The target is Cupin.

Target sequence: MLYKRDENAGGYFEPAAGVGIKSMVYGEKTHMCEFKLRKGSRLPDHSHPHEQTGLVVSGRIIINIDGKDFDAGPGDAWCIAGGVTHRAEVIDDSIVVEVFSPRREDYISRMGPGPDIPERKATPQP

Starting minibinder: GMSPQLQQAMRLARKHAENNDEEALRFLMFMYRMLYRDDPDNDDYKEAYEFAEELLEKVRRRNQ

Modelled complex:
Amino acid sequence: MLYKRDENAGGYFEPAAGVGIKSMVYGEKTHMCEFKLRKGSRLPDHSHPHEQTGLVVSGRIIINIDGKDFDAGPGDAWCIAGGVTHRAEVIDDSIVVEVFSPRREDYISRMGPGPDIPERKATPQP
Amino acid sequence: GMSPQLQQAMRLARKHAENNDEEALRFLMFMYRMLYRDDPDNDDYKEAYEFAEELLEKVRRRNQ
């Protein structure tokens, strides 16, 4: 699988305001994604089973990994083990590349077919 | 018992609910729904989604 950024201008999904994510390339074991982040946005505290390594391509973010802040600019990198809680604050408009292992199948099948959680009806009144 | 990953998911959802953080709860719901679609034999993410949804409803009522 080969990826040229200037031939792939779209394809972001936006799980939080100002946080765009798209798949770049993936193989059997690793999955490389671009995060396009607007100044002032955030990724709230969360965890997932996937280990990830990240690199700031441009911009500046503060990433909190297991309660410890890391102020990251271009060329700075991190590793977050699977299950570790993390969040980020976007200080300047940023491009970040993250590699997940195993693949983020949830990012690949974002709009694909699959079982769904039934839509919840309004809570019954007492 | 409850798996460690489900315990973690519920802990994070409770934390965001305690902070009245609707946006964070919607983010968790989105993530858990997608994770369940990719691993549907494991109900942990379905349960995490439903728990976060219940908490979001409570937070929305508090914020009105």

Every structure and binding outcome here comes from computation rather than experiment.

## Step 1: F27W/R37E

Problem: The binder's Phe27, in helix 2, rests against target Pro15, Leu43, Pro44 and His46, while its Arg37 hydrogen-bonds to the backbone of target Gly112. In which direction does F27W/R37E shift predicted affinity?

Solution: Downward, so the start remains the working design. Trp27 additionally reaches target Ala16 and Val19, and Glu37 forms a salt bridge with target Arg110. However, binder Arg33 loses target Asp116 and Ile117. The bulkier ring may disturb the helix's seating, though either substitution could be responsible.

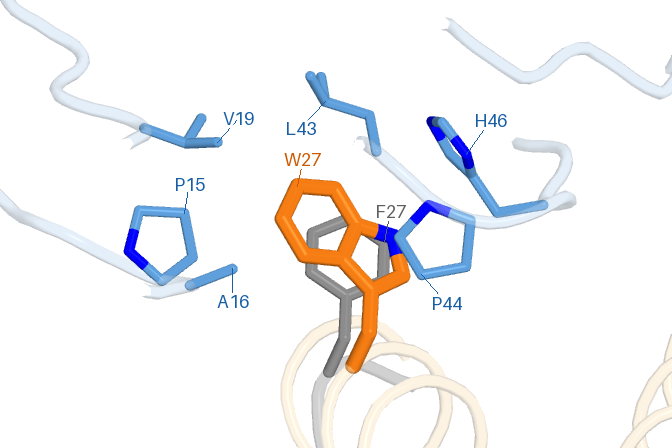
F27W beside target Pro15, Ala16, Val19, Leu43, Pro44 and His46, with the old side chain gray, the new one orange and target residues blue. In every panel, a dashed line is a polar contact in that particular model; the description keeps to bonds found in a majority of the models.

## Step 2: F27L/R61W

Problem: Binder Phe27 occupies the patch around target Pro44, whereas Arg61, in helix 3, has no lasting target contact. Should F27L/R61W be adopted?

Solution: No; predicted binding falls sharply, and the binder cannot be placed reliably. Leucine may lack the broad, flat face this patch seems to favor, although Trp61 could also contribute.

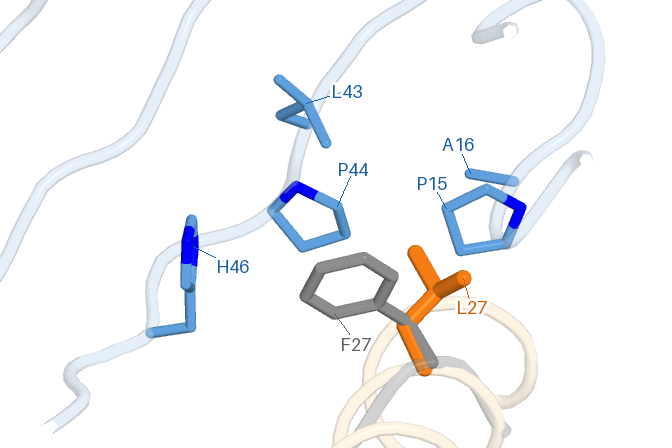
F27L overlaid on the working design's pose, near target Pro15, Leu43, Pro44 and His46.

## Step 3: F30E/R37Q

Problem: In binder helix 2, Phe30 lies against target Phe13 and Pro15, and Arg37 bonds to the target's Gly112 backbone. With F30E/R37Q, is modelled binding tightened or loosened?

Solution: Tightened, and this becomes the working design. Gln37 hydrogen-bonds to target Arg110, while Glu30 holds no steady contact. Removing a positive charge and adding a negative one near that arginine may help, but neither substitution can be credited alone.

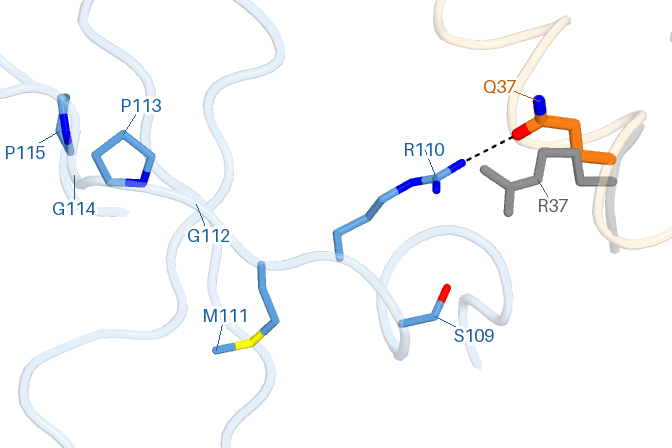
R37Q beside the target stretch from Ser109 to Pro115.

## Step 4: Q5L/D38A

Problem: Gln5, in binder helix 1, only grazes target Pro49. Asp38, in helix 2, sits against target Glu105 and Asp106. Assume Q5L/D38A is introduced. Is binding predicted to drop?

Solution: No, it is predicted to rise, and both substitutions join the working design. Ala38 keeps the same neighbors, while Leu5 makes no lasting contact. Taking a carboxylate away from two acidic residues plausibly eases repulsion, though leucine's preference for helices might also help.

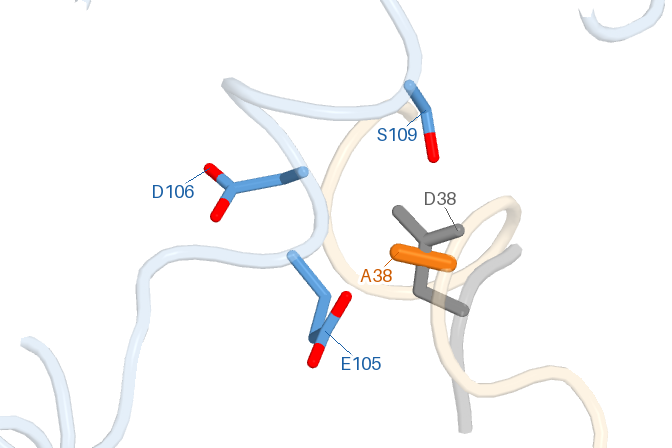
D38A next to target Glu105, Asp106 and Ser109.

## Step 5: H16F/L35E

Problem: His16, in binder helix 1, touches target Asp45 and hydrogen-bonds to its backbone. Binder Leu35 leans on target Asp106. Should H16F/L35E be avoided?

Solution: Yes, predicted binding drops. Phe16 still touches Asp45 but cannot supply the hydrogen bond. Glu35 gains a salt bridge to target Arg104, yet brings negative charge close to Asp106. The missing bond, the repulsion or both may outweigh that bridge.

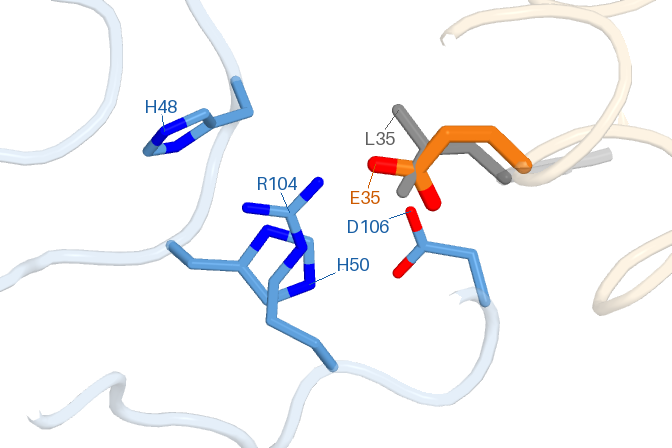
L35E among target His48, His50, Arg104 and Asp106.

## Step 6: Q8N/Q37E

Problem: Gln8, in binder helix 1, hydrogen-bonds to target Thr85 and the Gly83 backbone. Binder Gln37 by now has no steady partner. What does Q8N/Q37E do to predicted affinity?

Solution: It raises it, and both substitutions are carried forward. Asn8 bonds to target Ser47 and Thr85. Binder Tyr32 gains a bond to the Ser47 backbone, and binder Leu12 meets target Asp45. The shorter amide may let the helices settle more snugly. Glu37 has no steady contact, although its charge could suit nearby target Arg110.

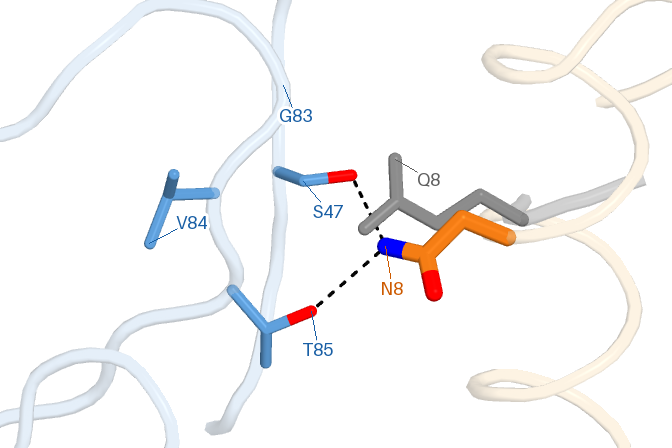
Q8N with target Ser47, Gly83, Val84 and Thr85.

## Step 7: F27L/E30D

Problem: Binder Phe27 covers target Pro15, Leu43, Pro44 and His46, while Glu30, a turn further along, has no regular partner. Which way does F27L/E30D move predicted affinity?

Solution: Steeply downward. The binder adopts a different pose, with Leu27 against target Phe13 and Pro15 and Asp30 still unengaged. Losing the ring probably removes an anchor, and aspartate may also destabilize the helix.

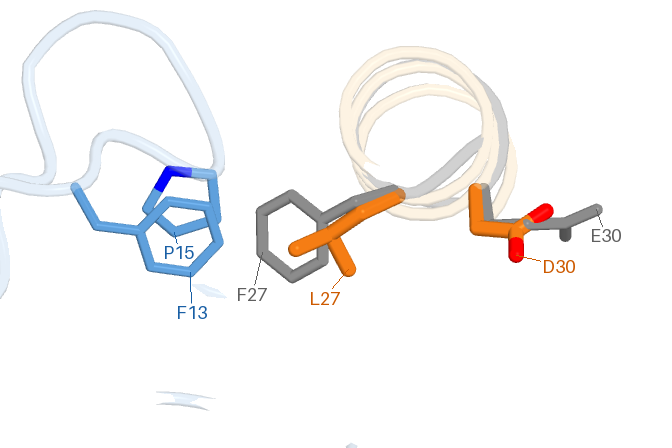
F27L/E30D with the two binders overlaid, near target Phe13 and Pro15.

## Step 8: A24M/E30F

Problem: Ala24, in binder helix 2, nestles against target Pro44, and binder Glu30 has no steady contact. Does A24M/E30F belong in the working design?

Solution: No; it is expected to undermine binding severely. Met24 reaches target Arg42 as well as Pro44, and Phe30 meets target Pro15 and Arg110, but binder His16 loses its snug contact with target Asp45. Methionine may wedge the surfaces apart, and restoring Phe30 may undo part of the earlier gain.

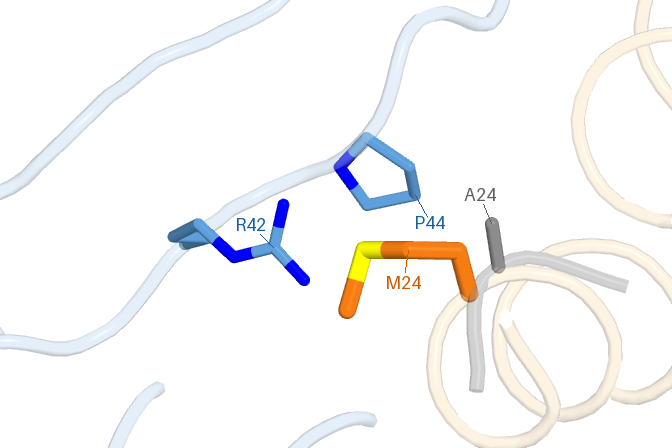
A24M beside target Arg42 and Pro44.

## Step 9: L12Y/M31A

Problem: Leu12, in binder helix 1, contacts target Asp45, His46 and Thr85. Met31, in helix 2, also touches His46. Does L12Y/M31A tighten or loosen modelled binding?

Solution: It loosens it greatly, leaving no trustworthy placement. Tyrosine may crowd one side of His46 while alanine leaves a gap on another; their separate effects are unknown.

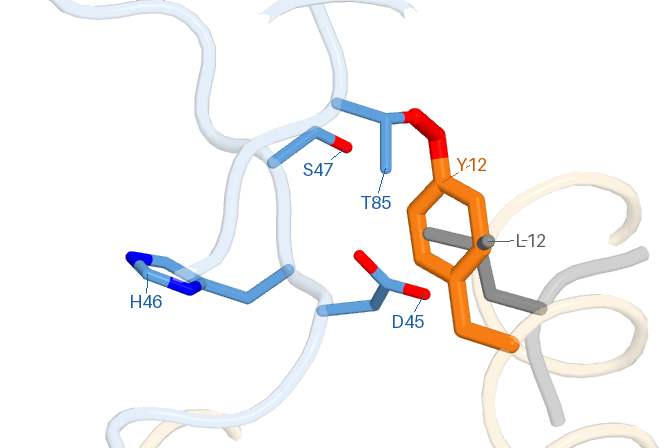
L12Y near target Asp45, His46, Ser47 and Thr85.

## Step 10: L12M/A24I

Problem: Binder Leu12 sits by target Asp45, His46 and Thr85, and binder Ala24 by target Pro44. Suppose L12M/A24I is made. Is binding predicted to drop?

Solution: Yes, and by a lot, with no dependable arrangement of the complex. Branched isoleucine may not fit where alanine's methyl group does, and flexible methionine may hold its site less well than leucine.

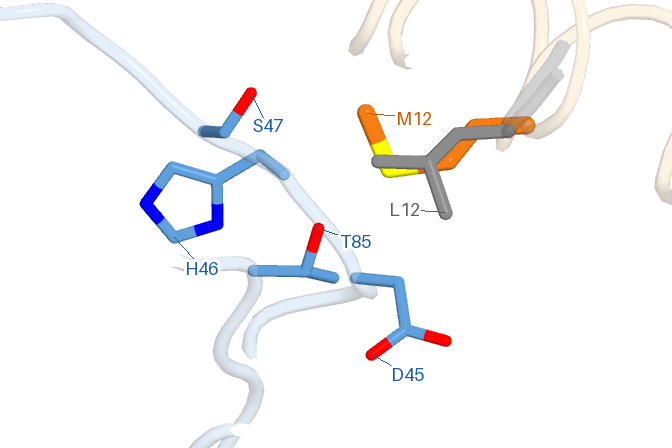
L12M near target Asp45, His46, Ser47 and Thr85.

## Step 11: L12Y/L35H

Problem: The binder's Leu12 adjoins target Asp45, His46 and Thr85, and its Leu35 adjoins target Asp106. Is L12Y/L35H one to avoid?

Solution: Yes, computed binding is much weaker. Tyr12 hydrogen-bonds to target Ser47 and Thr85, but binder Asn8 loses both those bonds and binder Phe27 loses target Pro15. Tyrosine appears to displace a useful neighbor. His35 keeps the Asp106 contact, and its share of the loss is unclear.

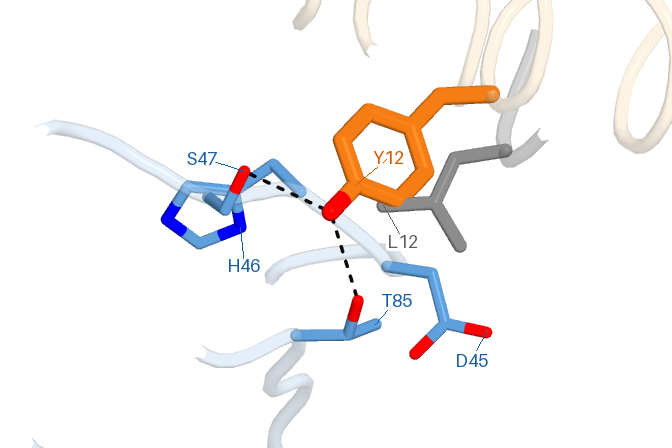
L12Y with target Asp45, His46, Ser47 and Thr85.

## Step 12: D21E/A38H

Problem: Asp21, in the loop between binder helices 1 and 2, forms a salt bridge with target Arg42. Binder Ala38 touches target Glu105 and Asp106. How does D21E/A38H affect predicted affinity?

Solution: It reduces it. His38 keeps both contacts and adds a hydrogen bond to target Ser109, but Glu21 and binder Glu23 both lose their hold on Arg42. That pairing seems to depend on side-chain length as well as charge.

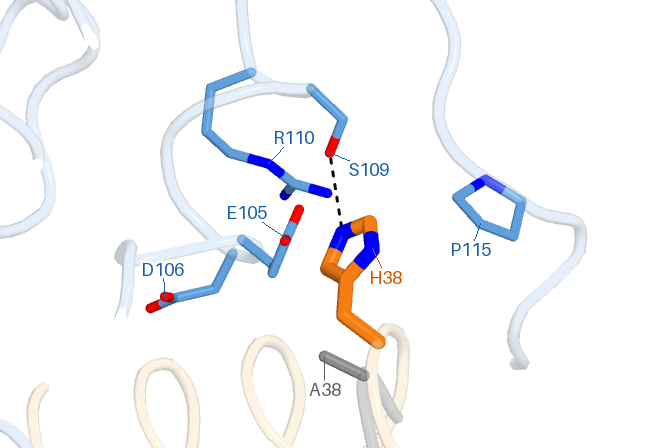
A38H among target Glu105, Asp106, Ser109, Arg110 and Pro115.

## Step 13: F27L/L35K

Problem: Binder Phe27 spans target Pro15, Leu43, Pro44 and His46, and binder Leu35 meets target Asp106. Predict the direction in which F27L/L35K shifts affinity.

Solution: Affinity likely drops a long way, and no credible pose emerges. Lysine could complement Asp106, but target Arg104 is also nearby. Three large losses now share Leu27, pointing to the missing ring, although it is never tested alone.

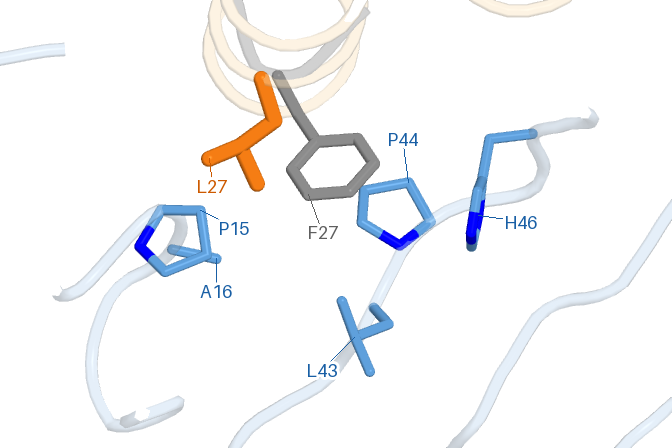
F27L superimposed on the working design's pose, beside target Pro15, Leu43, Pro44 and His46.

## Step 14: D21Y/A24F

Problem: Binder Asp21 pairs with target Arg42, and binder Ala24 fits against target Pro44. Should D21Y/A24F be taken up?

Solution: No; predicted binding suffers badly, and the binder's position becomes uncertain. Tyrosine gives up the charge that suits Arg42, while phenylalanine probably overfills the space at Pro44.

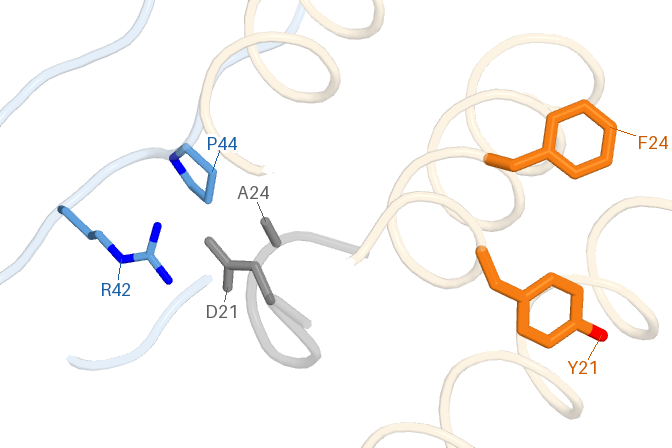
D21Y/A24F overlaid on the working design's pose, by target Arg42 and Pro44.

## Step 15: D21E/F27Y

Problem: Binder Asp21 holds target Arg42, and binder Phe27 fills the patch at target Leu43 and Pro44. With D21E/F27Y, is modelled binding tighter or looser?

Solution: Far looser, with no reliable docking. The loss exceeds that of step 12, which also includes Glu21, suggesting that tyrosine's hydroxyl is poorly accommodated in this largely nonpolar patch.

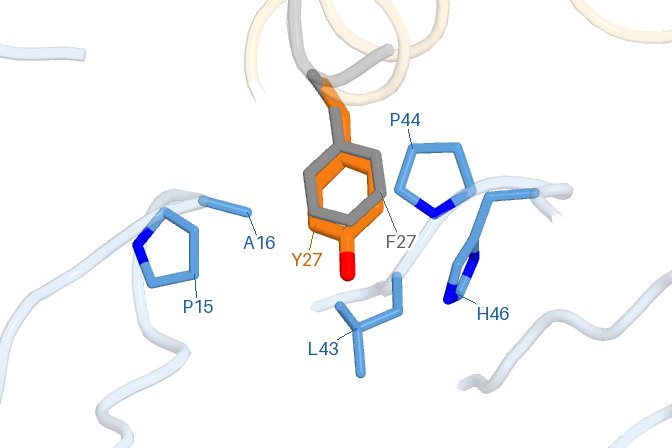
F27Y placed on the working design's pose, near target Pro15, Leu43, Pro44 and His46.

## Step 16: H16Y/E50Q

Problem: Binder His16 touches target Asp45 and bonds to its backbone, while Glu50, in helix 3, has no steady target contact. If H16Y/E50Q is introduced, is binding predicted to drop?

Solution: No, it is predicted to stay about level, so the working design stands. Tyr16 preserves both interactions and also touches target Pro44; Gln50 remains unengaged. Unlike phenylalanine, tyrosine can donate a hydrogen bond, which may explain why it is tolerated.

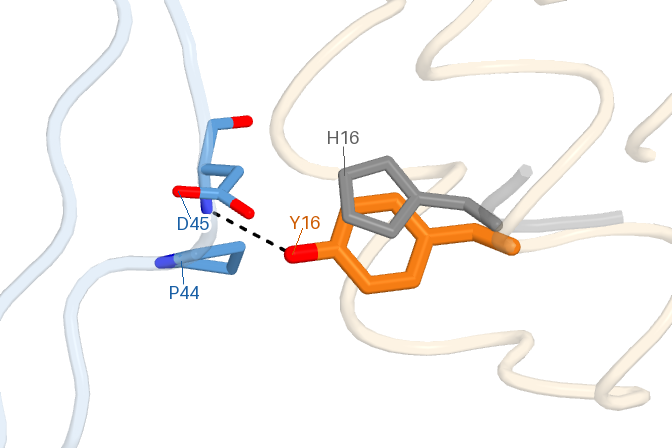
H16Y beside target Pro44 and Asp45.

## The final design and what the target wants

The best design, from step 6, carries Q5L/Q8N/F30E/R37E/D38A. Its interface is modelled with confidence, and its predicted binding is far better than the start's.

Final sequence: GMSPLLQNAMRLARKHAENNDEEALRFLMEMYRMLYEADPDNDDYKEAYEFAEELLEKVRRRNQ

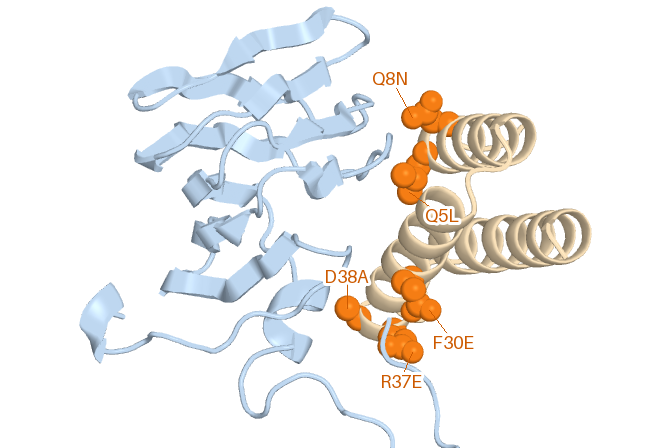
The final complex, with the target pale blue, the binder pale orange and the substituted side chains as orange spheres.

Since substitutions come in pairs, preferences at single positions are inferences. The predictions favor a closely fitted nonpolar center: binder Phe27 against target Pro15, Leu43, Pro44 and His46, binder Leu12, Leu28 and Met31 around His46, and a small Ala24 at Pro44.

Around it, they favor well-placed polar groups. Binder Asn8 bonds to target Ser47 and Thr85, a hydrogen-bonding ring at binder position 16 meets the target's Asp45 backbone, and binder Asp21 and Glu23 pair with target Arg42. Facing the target's acidic Glu105 and Asp106, uncharged Leu35 and Ala38 fare best, while glutamates at binder positions 30 and 37 suit the vicinity of target Arg110.

The predictions argue against replacing Phe27, enlarging Ala24, changing Leu12 or Asp21, or putting acidic side chains beside target Asp106. Extra contacts seem a poor trade when they dislodge those already in place.